# Reading the interface between a minibinder and an M15 metallopeptidase

The surface this binder covers is largely hydrophobic. Helices contribute a stretch of aliphatic side chains and an arginine, and neighbouring loops add aromatic rings and exposed backbone. The target is an M15 family metallopeptidase from Gammaproteobacteria, and the binder is a helical miniprotein of 78 residues.

Target sequence: MQRLTPETAAKWAEMVDAAAADGVTLLIVSGFRGIDYQARLIRKKINAGQTVSEILQVNAAPGFSEHHTGRAVDIATPGSRPLTEEFEDSDAFRWLRRNAARYGFSMSYPRENPYGFIYEPWHWARQG

Starting binder: MSPRDAVRFYVISLRRFNVGGGKYRPALEFFIDLLGLSPAQRERVRREVRAYLRRTKGRPTIDEYERWLRRLVAEVKR

This is the structural model for those sequences.
Amino acid sequence: MQRLTPETAAKWAEMVDAAAADGVTLLIVSGFRGIDYQARLIRKKINAGQTVSEILQVNAAPGFSEHHTGRAVDIATPGSRPLTEEFEDSDAFRWLRRNAARYGFSMSYPRENPYGFIYEPWHWARQG
Amino acid sequence: MSPRDAVRFYVISLRRFNVGGGKYRPALEFFIDLLGLSPAQRERVRREVRAYLRRTKGRPTIDEYERWLRRLVAEVKR
Repeated sequence: MQRLTPETAAKWAEMVDAAAADGVTLLIVSGFRGIDYQARLIRKKINAGQTVSEILQVNAAPGFSEHHTGRAVDIATPGSRPLTEEFEDSDAFRWLRRNAARYGFSMSYPRENPYGFIYEPWHWARQG
Repeated sequence: MSPRDAVRFYVISLRRFNVGGGKYRPALEFFIDLLGLSPAQRERVRREVRAYLRRTKGRPTIDEYERWLRRLVAEVKR
């Protein structure tokens, strides 16, 4: 089970129920990530020979990941490969674009985001 | 990872996220961990970086900070 702050978990549950009422299934792939977990993830990529640039396009340094807040979710839906741009073409993504703001969620890394991450249509977070 | 690359990793992260609010502490520790330093060397780097950031009040350009960090690491590893 993925962990979220109490308020985020409540808003996530409300959003899941609303999406389900509209025939859309929202699943969590990832919620809270600890500092040590992020460090291990990045070290594994370093050991596999990835460059600084490659790593930082898809990962924040430990301490800078939005997942550390417990307000961010990586979202999937049945029939779409998780954590890929394929999610953009899903009914779930269209539903989130129209409705997620009502629950306080917004997409953190749109195309050409100022953080230098790749486009992540699956990554949504509540502002705190 | 080379010391130069470790410095780049850390500095790019600080620039990208505007280092306010103390969020850089875990990134500093990760950077230090990548360098393979003794406990005494680690403590020296922590102390020097904190002192540098206090006296510059976050005003150095990122290029100035990166160059300073590279020099510090070279001195510490001697």

Every structure and every change in binding here is computed, not measured.

In the starting model, the binder's first helix runs past target Val52 and Leu56 towards Phe64, Tyr115 and Phe117. Its second helix lies against target Ile35, Ala39, Ile42, Arg43 and Pro62. Each round makes one mutation in the working design, the best binder so far.

## 1. p.Arg16Gln

If p.Arg16Gln is engineered into this binder, the target is predicted to find it a tighter partner. Binder Arg16, in helix 1, hydrogen-bonds to the backbone of target Leu56 and Tyr115 and leans on both residues. Glutamine keeps the hydrogen bonds without that packing, suggesting that a shorter, neutral side chain satisfies the backbone at less cost. Gln16 is carried forward.

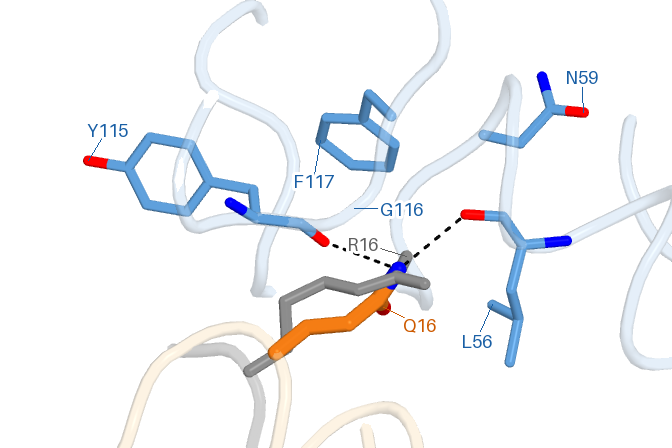
Binder p.Arg16Gln, with the old side chain gray, the new one orange, and target Leu56, Asn59, Tyr115, Gly116 and Phe117 blue. The close-ups each come from a single predicted structure, whose polar contacts are dashed; only those that persist from model to model count as bonds in the text.

## 2. p.Ser13Thr

Let's talk about p.Ser13Thr: it hurts predicted binding. Binder Ser13, in helix 1, rests against target Phe64. Threonine also reaches target Ala61, but binder Phe9 loses touch with target Ile55. The added methyl may nudge the helix out of its best seating, and serine stays.

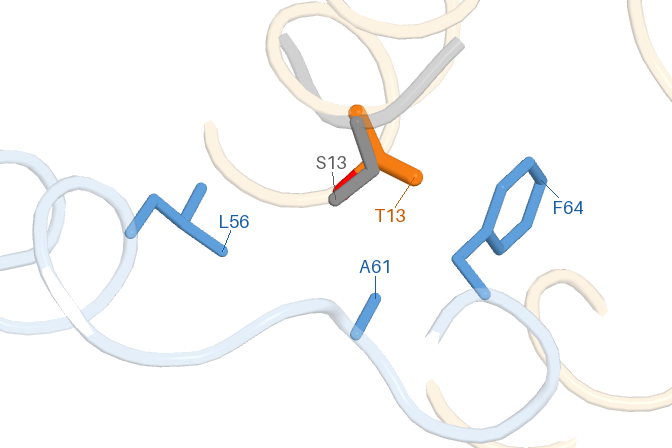
Binder p.Ser13Thr with target Leu56, Ala61 and Phe64.

## 3. p.Leu34Ala

All told, the p.Leu34Ala variant is expected to bind far more weakly. Binder Leu34, in helix 2, only grazes target Arg43 and Ile46, yet with alanine the complex cannot be modelled reliably. Such light contacts do not explain the loss; perhaps leucine also supports the binder's fold.

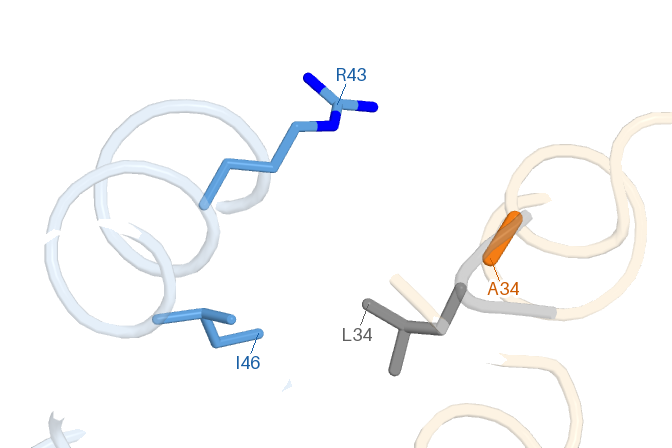
Binder p.Leu34Ala with target Arg43 and Ile46.

## 4. p.Ile62Phe

The p.Ile62Phe variant's engagement with the target is predicted to intensify. Binder position 62 lies in helix 4, where neither side chain makes lasting contact with the target. Any benefit is presumably indirect, possibly through better packing within the binder. Phe62 joins the working design.

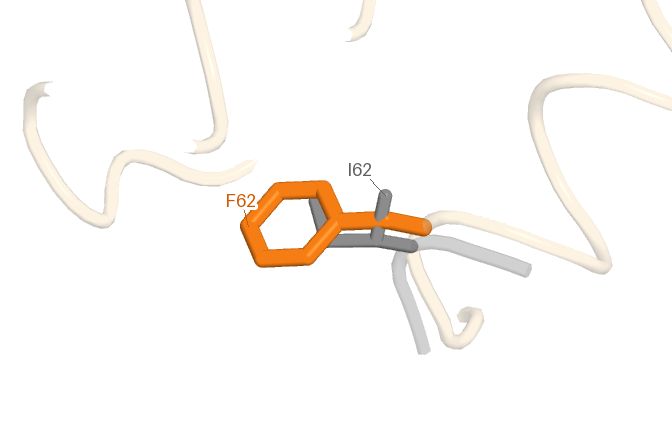
Binder p.Ile62Phe, with no target residue near enough to draw.

## 5. p.Phe17Met

For predicted binding, p.Phe17Met is very harmful. Binder Phe17, in helix 1, nestles among target Ala60, Phe64, Tyr115 and Phe117, of which methionine keeps only Phe64. Binder Phe9 also loses target Ala61, and new contacts, including binder Val19 with target Glu66, do not compensate. A flexible chain seems unable to bridge the target loops as the flat ring does.

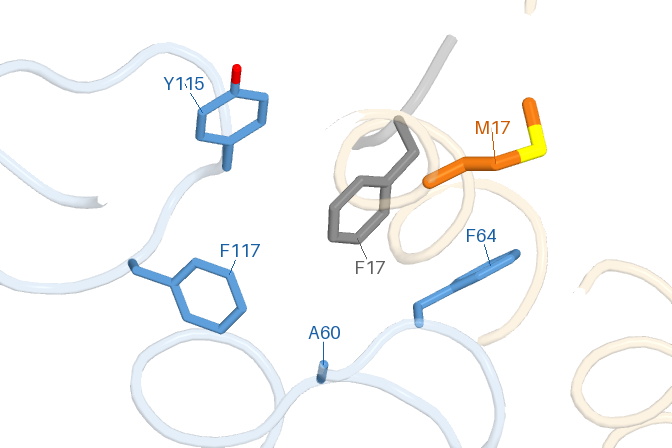
Binder p.Phe17Met with target Ala60, Phe64, Tyr115 and Phe117.

## 6. p.Pro26Phe

Relative to the working design, p.Pro26Phe is predicted to bind worse. Both side chains meet target Ile35 and Gly63, so the contacts offer no explanation. Proline's rigid ring may help set the beginning of helix 2, where neighbouring binder Ala27 makes a backbone hydrogen bond with target Pro62.

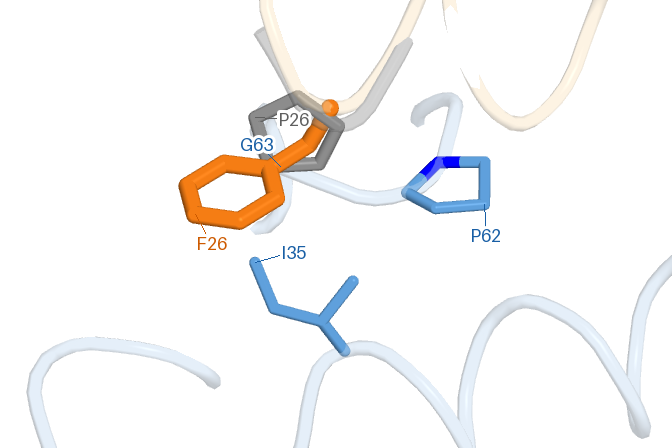
Binder p.Pro26Phe with target Ile35, Pro62 and Gly63.

## 7. p.Leu14Ala

With p.Leu14Ala built in, the binder is expected to be a much looser partner. Binder Leu14, in helix 1, presses against target Phe64, which alanine scarcely reaches. A backbone hydrogen bond between binder Asp33 and target Arg43 also disappears. The target ring probably needs more hydrophobic cover than a methyl group provides.

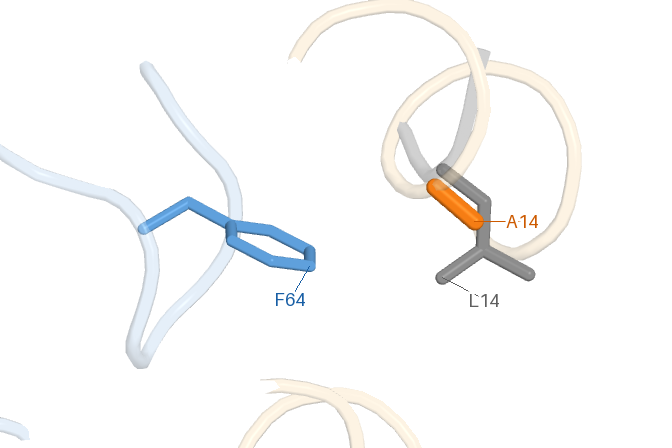
Binder p.Leu14Ala with target Phe64.

## 8. p.Leu34Asp

Consider p.Leu34Asp: it hurts modelled binding. Aspartate still brushes target Arg43 but, unlike leucine, misses Ile46. Elsewhere, binder Phe9 loses target Ile55, binder Phe17 loses target Ala60, and binder Asp33 loses its backbone hydrogen bond to target Arg43. The new charge gains no salt bridge, and removing leucine appears to unsettle the wider interface.

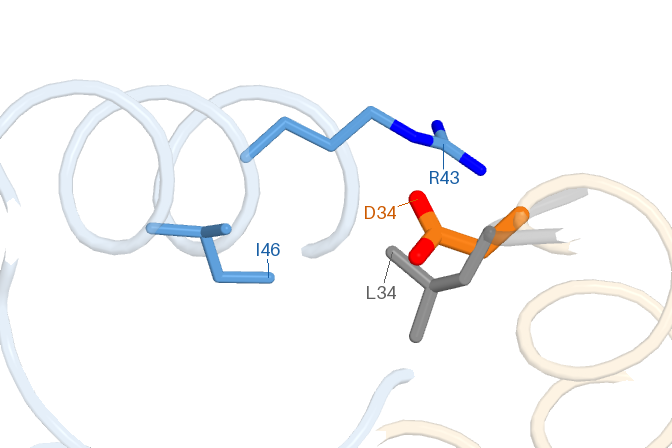
Binder p.Leu34Asp with target Arg43 and Ile46.

## 9. p.Arg50Tyr

All told, the p.Arg50Tyr variant is computed to bind about as well as the working design. Binder position 50, in helix 3, has no persistent target contact with either residue, which probably explains why trading a charge for a ring matters so little. Arginine stays.

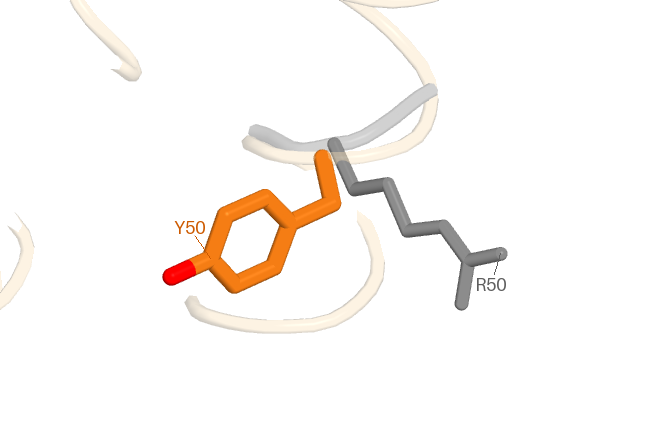
Binder p.Arg50Tyr, with no target residue near enough to draw.

## 10. p.Gln16Phe

The p.Gln16Phe variant's predicted engagement fades sharply. Binder Gln16 hydrogen-bonds to the backbone of target Leu56 and Tyr115, whereas the mutant finds no convincing placement on the target. Despite the aromatic neighbours, a bulky ring that cannot make those bonds seems a poor match.

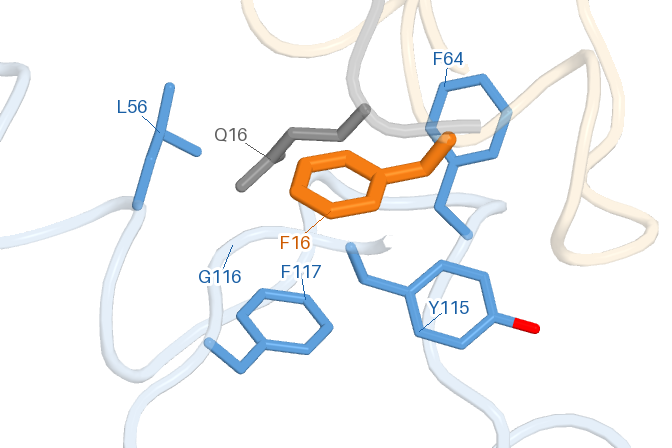
Binder p.Gln16Phe, laid onto the earlier design's pose, with target Leu56, Phe64, Tyr115, Gly116 and Phe117.

## 11. p.Phe17Trp

For modelled binding, p.Phe17Trp is severely damaging. Tryptophan holds target Phe64 but gives up Ala60, Tyr115 and Phe117. Binder Gln16, Asn18 and Val19 pick up target Phe117, Tyr115 and Glu66 respectively, without making up the loss. Taken with methionine, this suggests that the site selects phenylalanine's shape, beyond simple hydrophobicity or aromaticity.

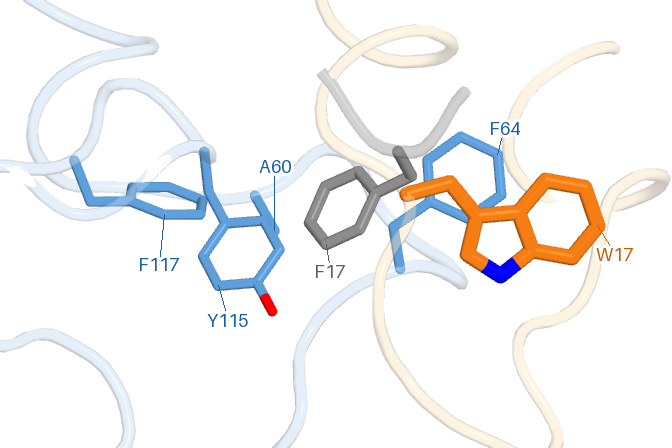
Binder p.Phe17Trp with target Ala60, Phe64, Tyr115 and Phe117.

## 12. p.Phe9Trp

Against the working design, p.Phe9Trp is expected to bind far worse. Binder Phe9, in helix 1, sits in a hydrophobic hollow lined by target Ile42, Val52, Ile55, Leu56 and Ala61. With tryptophan, no dependable bound arrangement emerges, plausibly because the indole is too large for the space.

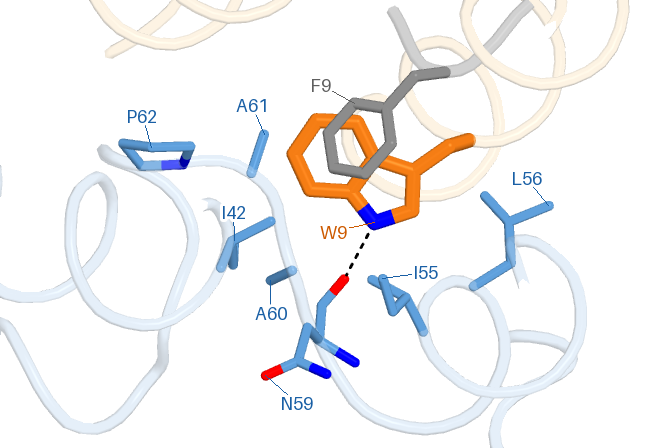
Binder p.Phe9Trp with target residues including Ile42, Ile55, Leu56 and Ala61.

## 13. p.Leu14Asp

If p.Leu14Asp is introduced, the target is predicted to find the binder a far looser partner. Leucine covers target Phe64, while with aspartate the binder's position becomes uncertain. Burying a carboxylate against a phenyl ring is costly, and this result, like that for alanine, points to a need for nonpolar bulk.

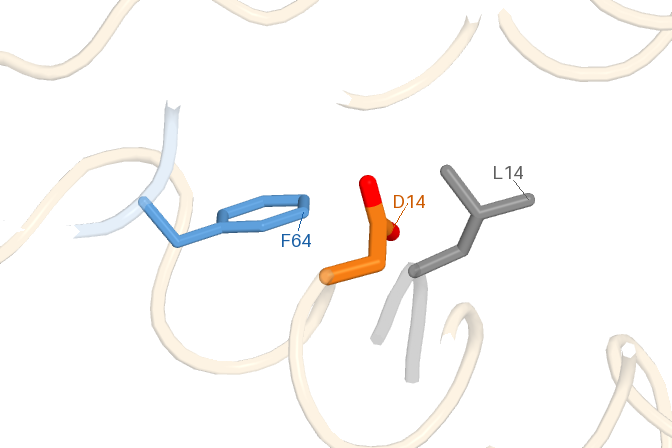
Binder p.Leu14Asp with target Phe64.

## 14. p.Gln16Arg

Let's turn to p.Gln16Arg: it greatly hurts predicted binding. Arginine lies against target Leu56, Tyr115 and Phe117 and keeps glutamine's hydrogen bond to the Leu56 backbone, but drops the one to Tyr115. Binder Phe17 loses target Ala60 and binder Phe30 loses target Arg43, although binder Met1 gains target Val52.

This reversal, now with binder Phe62 present, agrees with round 1 in direction, though the gap is larger. Extra packing apparently cannot replace a well-fitted amide.

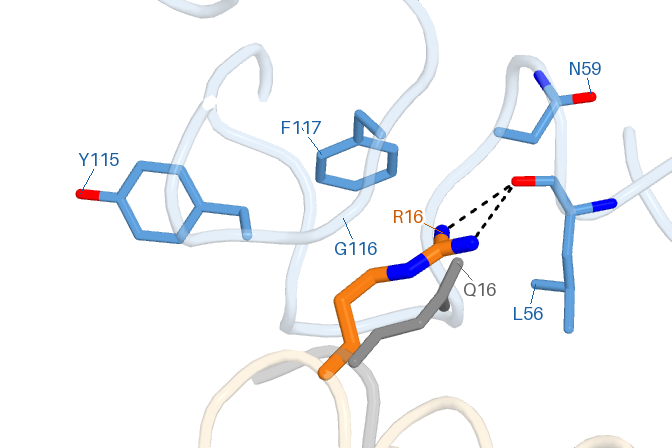
Binder p.Gln16Arg with target Leu56, Asn59, Tyr115, Gly116 and Phe117.

## 15. p.Phe9Leu

Overall, the p.Phe9Leu variant is computed to bind much more weakly. Phenylalanine spans the hollow between target Ile42, Leu56 and Ala61, and leucine yields no trustworthy model of the complex. It probably underfills the space that tryptophan may overfill.

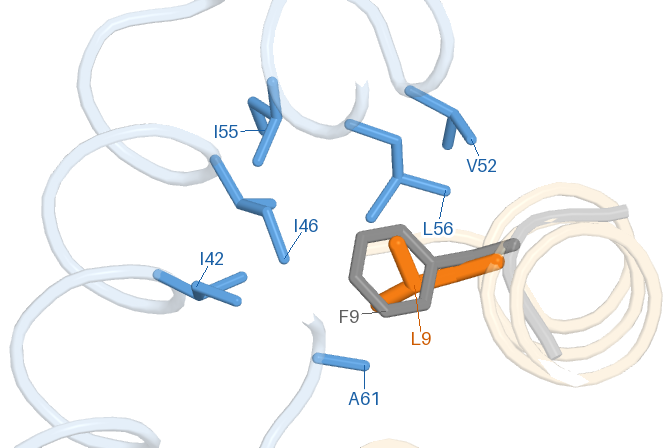
Binder p.Phe9Leu with target Ile42, Ile46, Val52, Ile55, Leu56 and Ala61.

## 16. p.Phe30Trp

The p.Phe30Trp variant's engagement is expected to fall steeply. Binder Phe30, in helix 2, lies between the target helix bearing Ala39, Ile42 and Arg43 and the target loop at Pro62. The tryptophan variant cannot be placed with confidence, suggesting little room there for a wider ring.

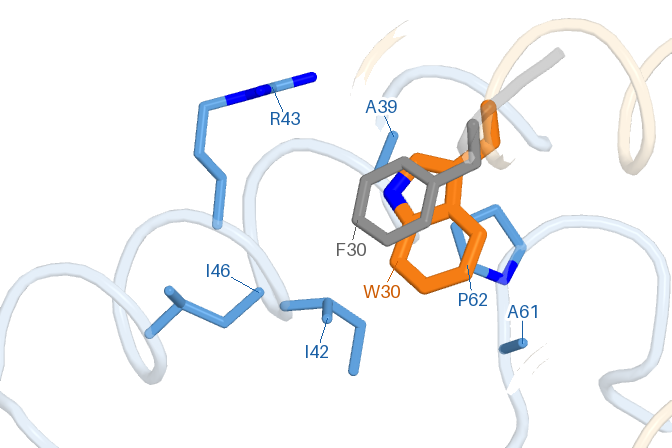
Binder p.Phe30Trp with target residues including Ala39, Ile42, Arg43 and Pro62.

## 17. p.Arg8Lys

For predicted binding, p.Arg8Lys is essentially inconsequential. At this helix 1 position, arginine and lysine both just skim target Val52. The mutation preserves a long, positive side chain at the rim, so it probably disturbs little. The working design keeps arginine.

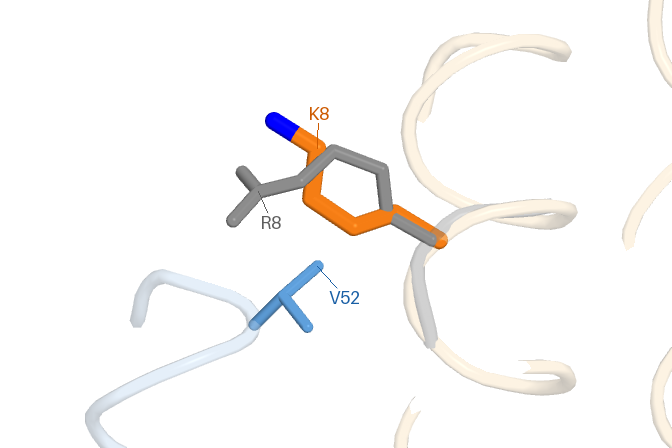
Binder p.Arg8Lys with target Val52.

## 18. p.Tyr24Gly

Relative to the working design, p.Tyr24Gly is predicted to bind better. Binder Tyr24, in the loop between helices 1 and 2, has no stable target contact. Glycine lightly touches target Phe64, while binder Asp33 loses its backbone hydrogen bond to target Arg43. These changes hardly explain the gain, but glycine's backbone freedom may let the loop turn more comfortably. Gly24 is carried forward.

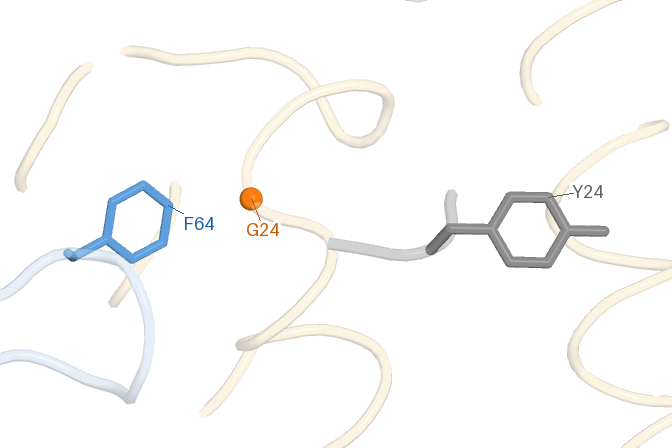
Binder p.Tyr24Gly, with the old binder laid onto the new pose, beside target Phe64.

## 19. p.Gly24Asn

If p.Gly24Asn is engineered in, the target is expected to find the binder much the same partner. Where glycine only grazes target Phe64, asparagine settles against Gly63 and Phe64 and hydrogen-bonds to the Gly63 backbone. Both binder residues tolerate turn conformations that tyrosine disfavors, so loop geometry may matter more than the added contacts. Glycine stays.

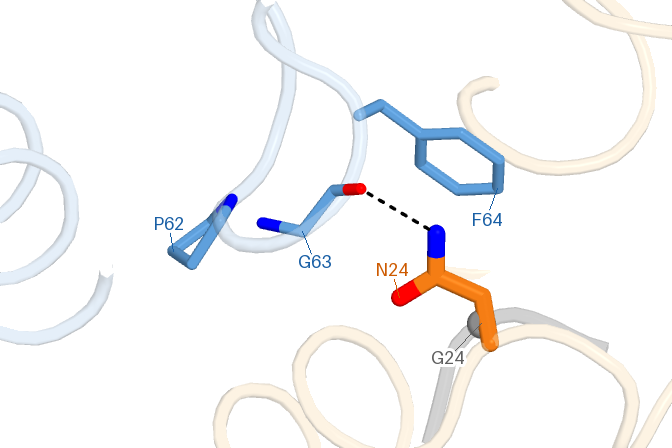
Binder p.Gly24Asn with target Pro62, Gly63 and Phe64.

## The resulting design

The best design is the one from round 18, combining p.Arg16Gln, p.Tyr24Gly and p.Ile62Phe. It is predicted to bind far better than the start, and its interface is modelled with confidence.

Final binder: MSPRDAVRFYVISLRQFNVGGGKGRPALEFFIDLLGLSPAQRERVRREVRAYLRRTKGRPTFDEYERWLRRLVAEVKR

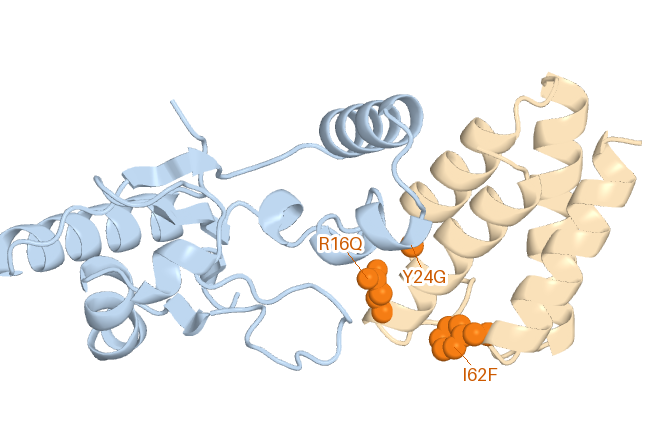
The whole final complex, with the target pale blue, the binder pale orange, and side chains that differ from the start as orange spheres.

## What this target wants from a binder

The predictions favor closely fitted hydrophobic side chains. Binder Phe9 fills the hollow around target Ile42 and Leu56, binder Phe17 bridges target Phe64, Tyr115 and Phe117, and binder Phe30 lies between target Ala39 and Pro62. Tryptophan is strongly disfavored at each, as are leucine at 9 and methionine at 17. Binder positions 14 and 34, which in the final model meet target Phe64 and Ile46 respectively, prefer leucine to either alanine or aspartate.

At binder position 16, the models favor glutamine's neutral amide, bonded to the backbone of target Leu56 and Tyr115, over arginine or phenylalanine. They also prefer serine to threonine at binder position 13, proline to phenylalanine at 26, and glycine or asparagine to tyrosine at 24. Away from the interface, binder Phe62 helps predicted binding, while the mutations tried at 8 and 50 make little difference. Across this surface, the predictions reward fit more consistently than added bulk or extra contacts.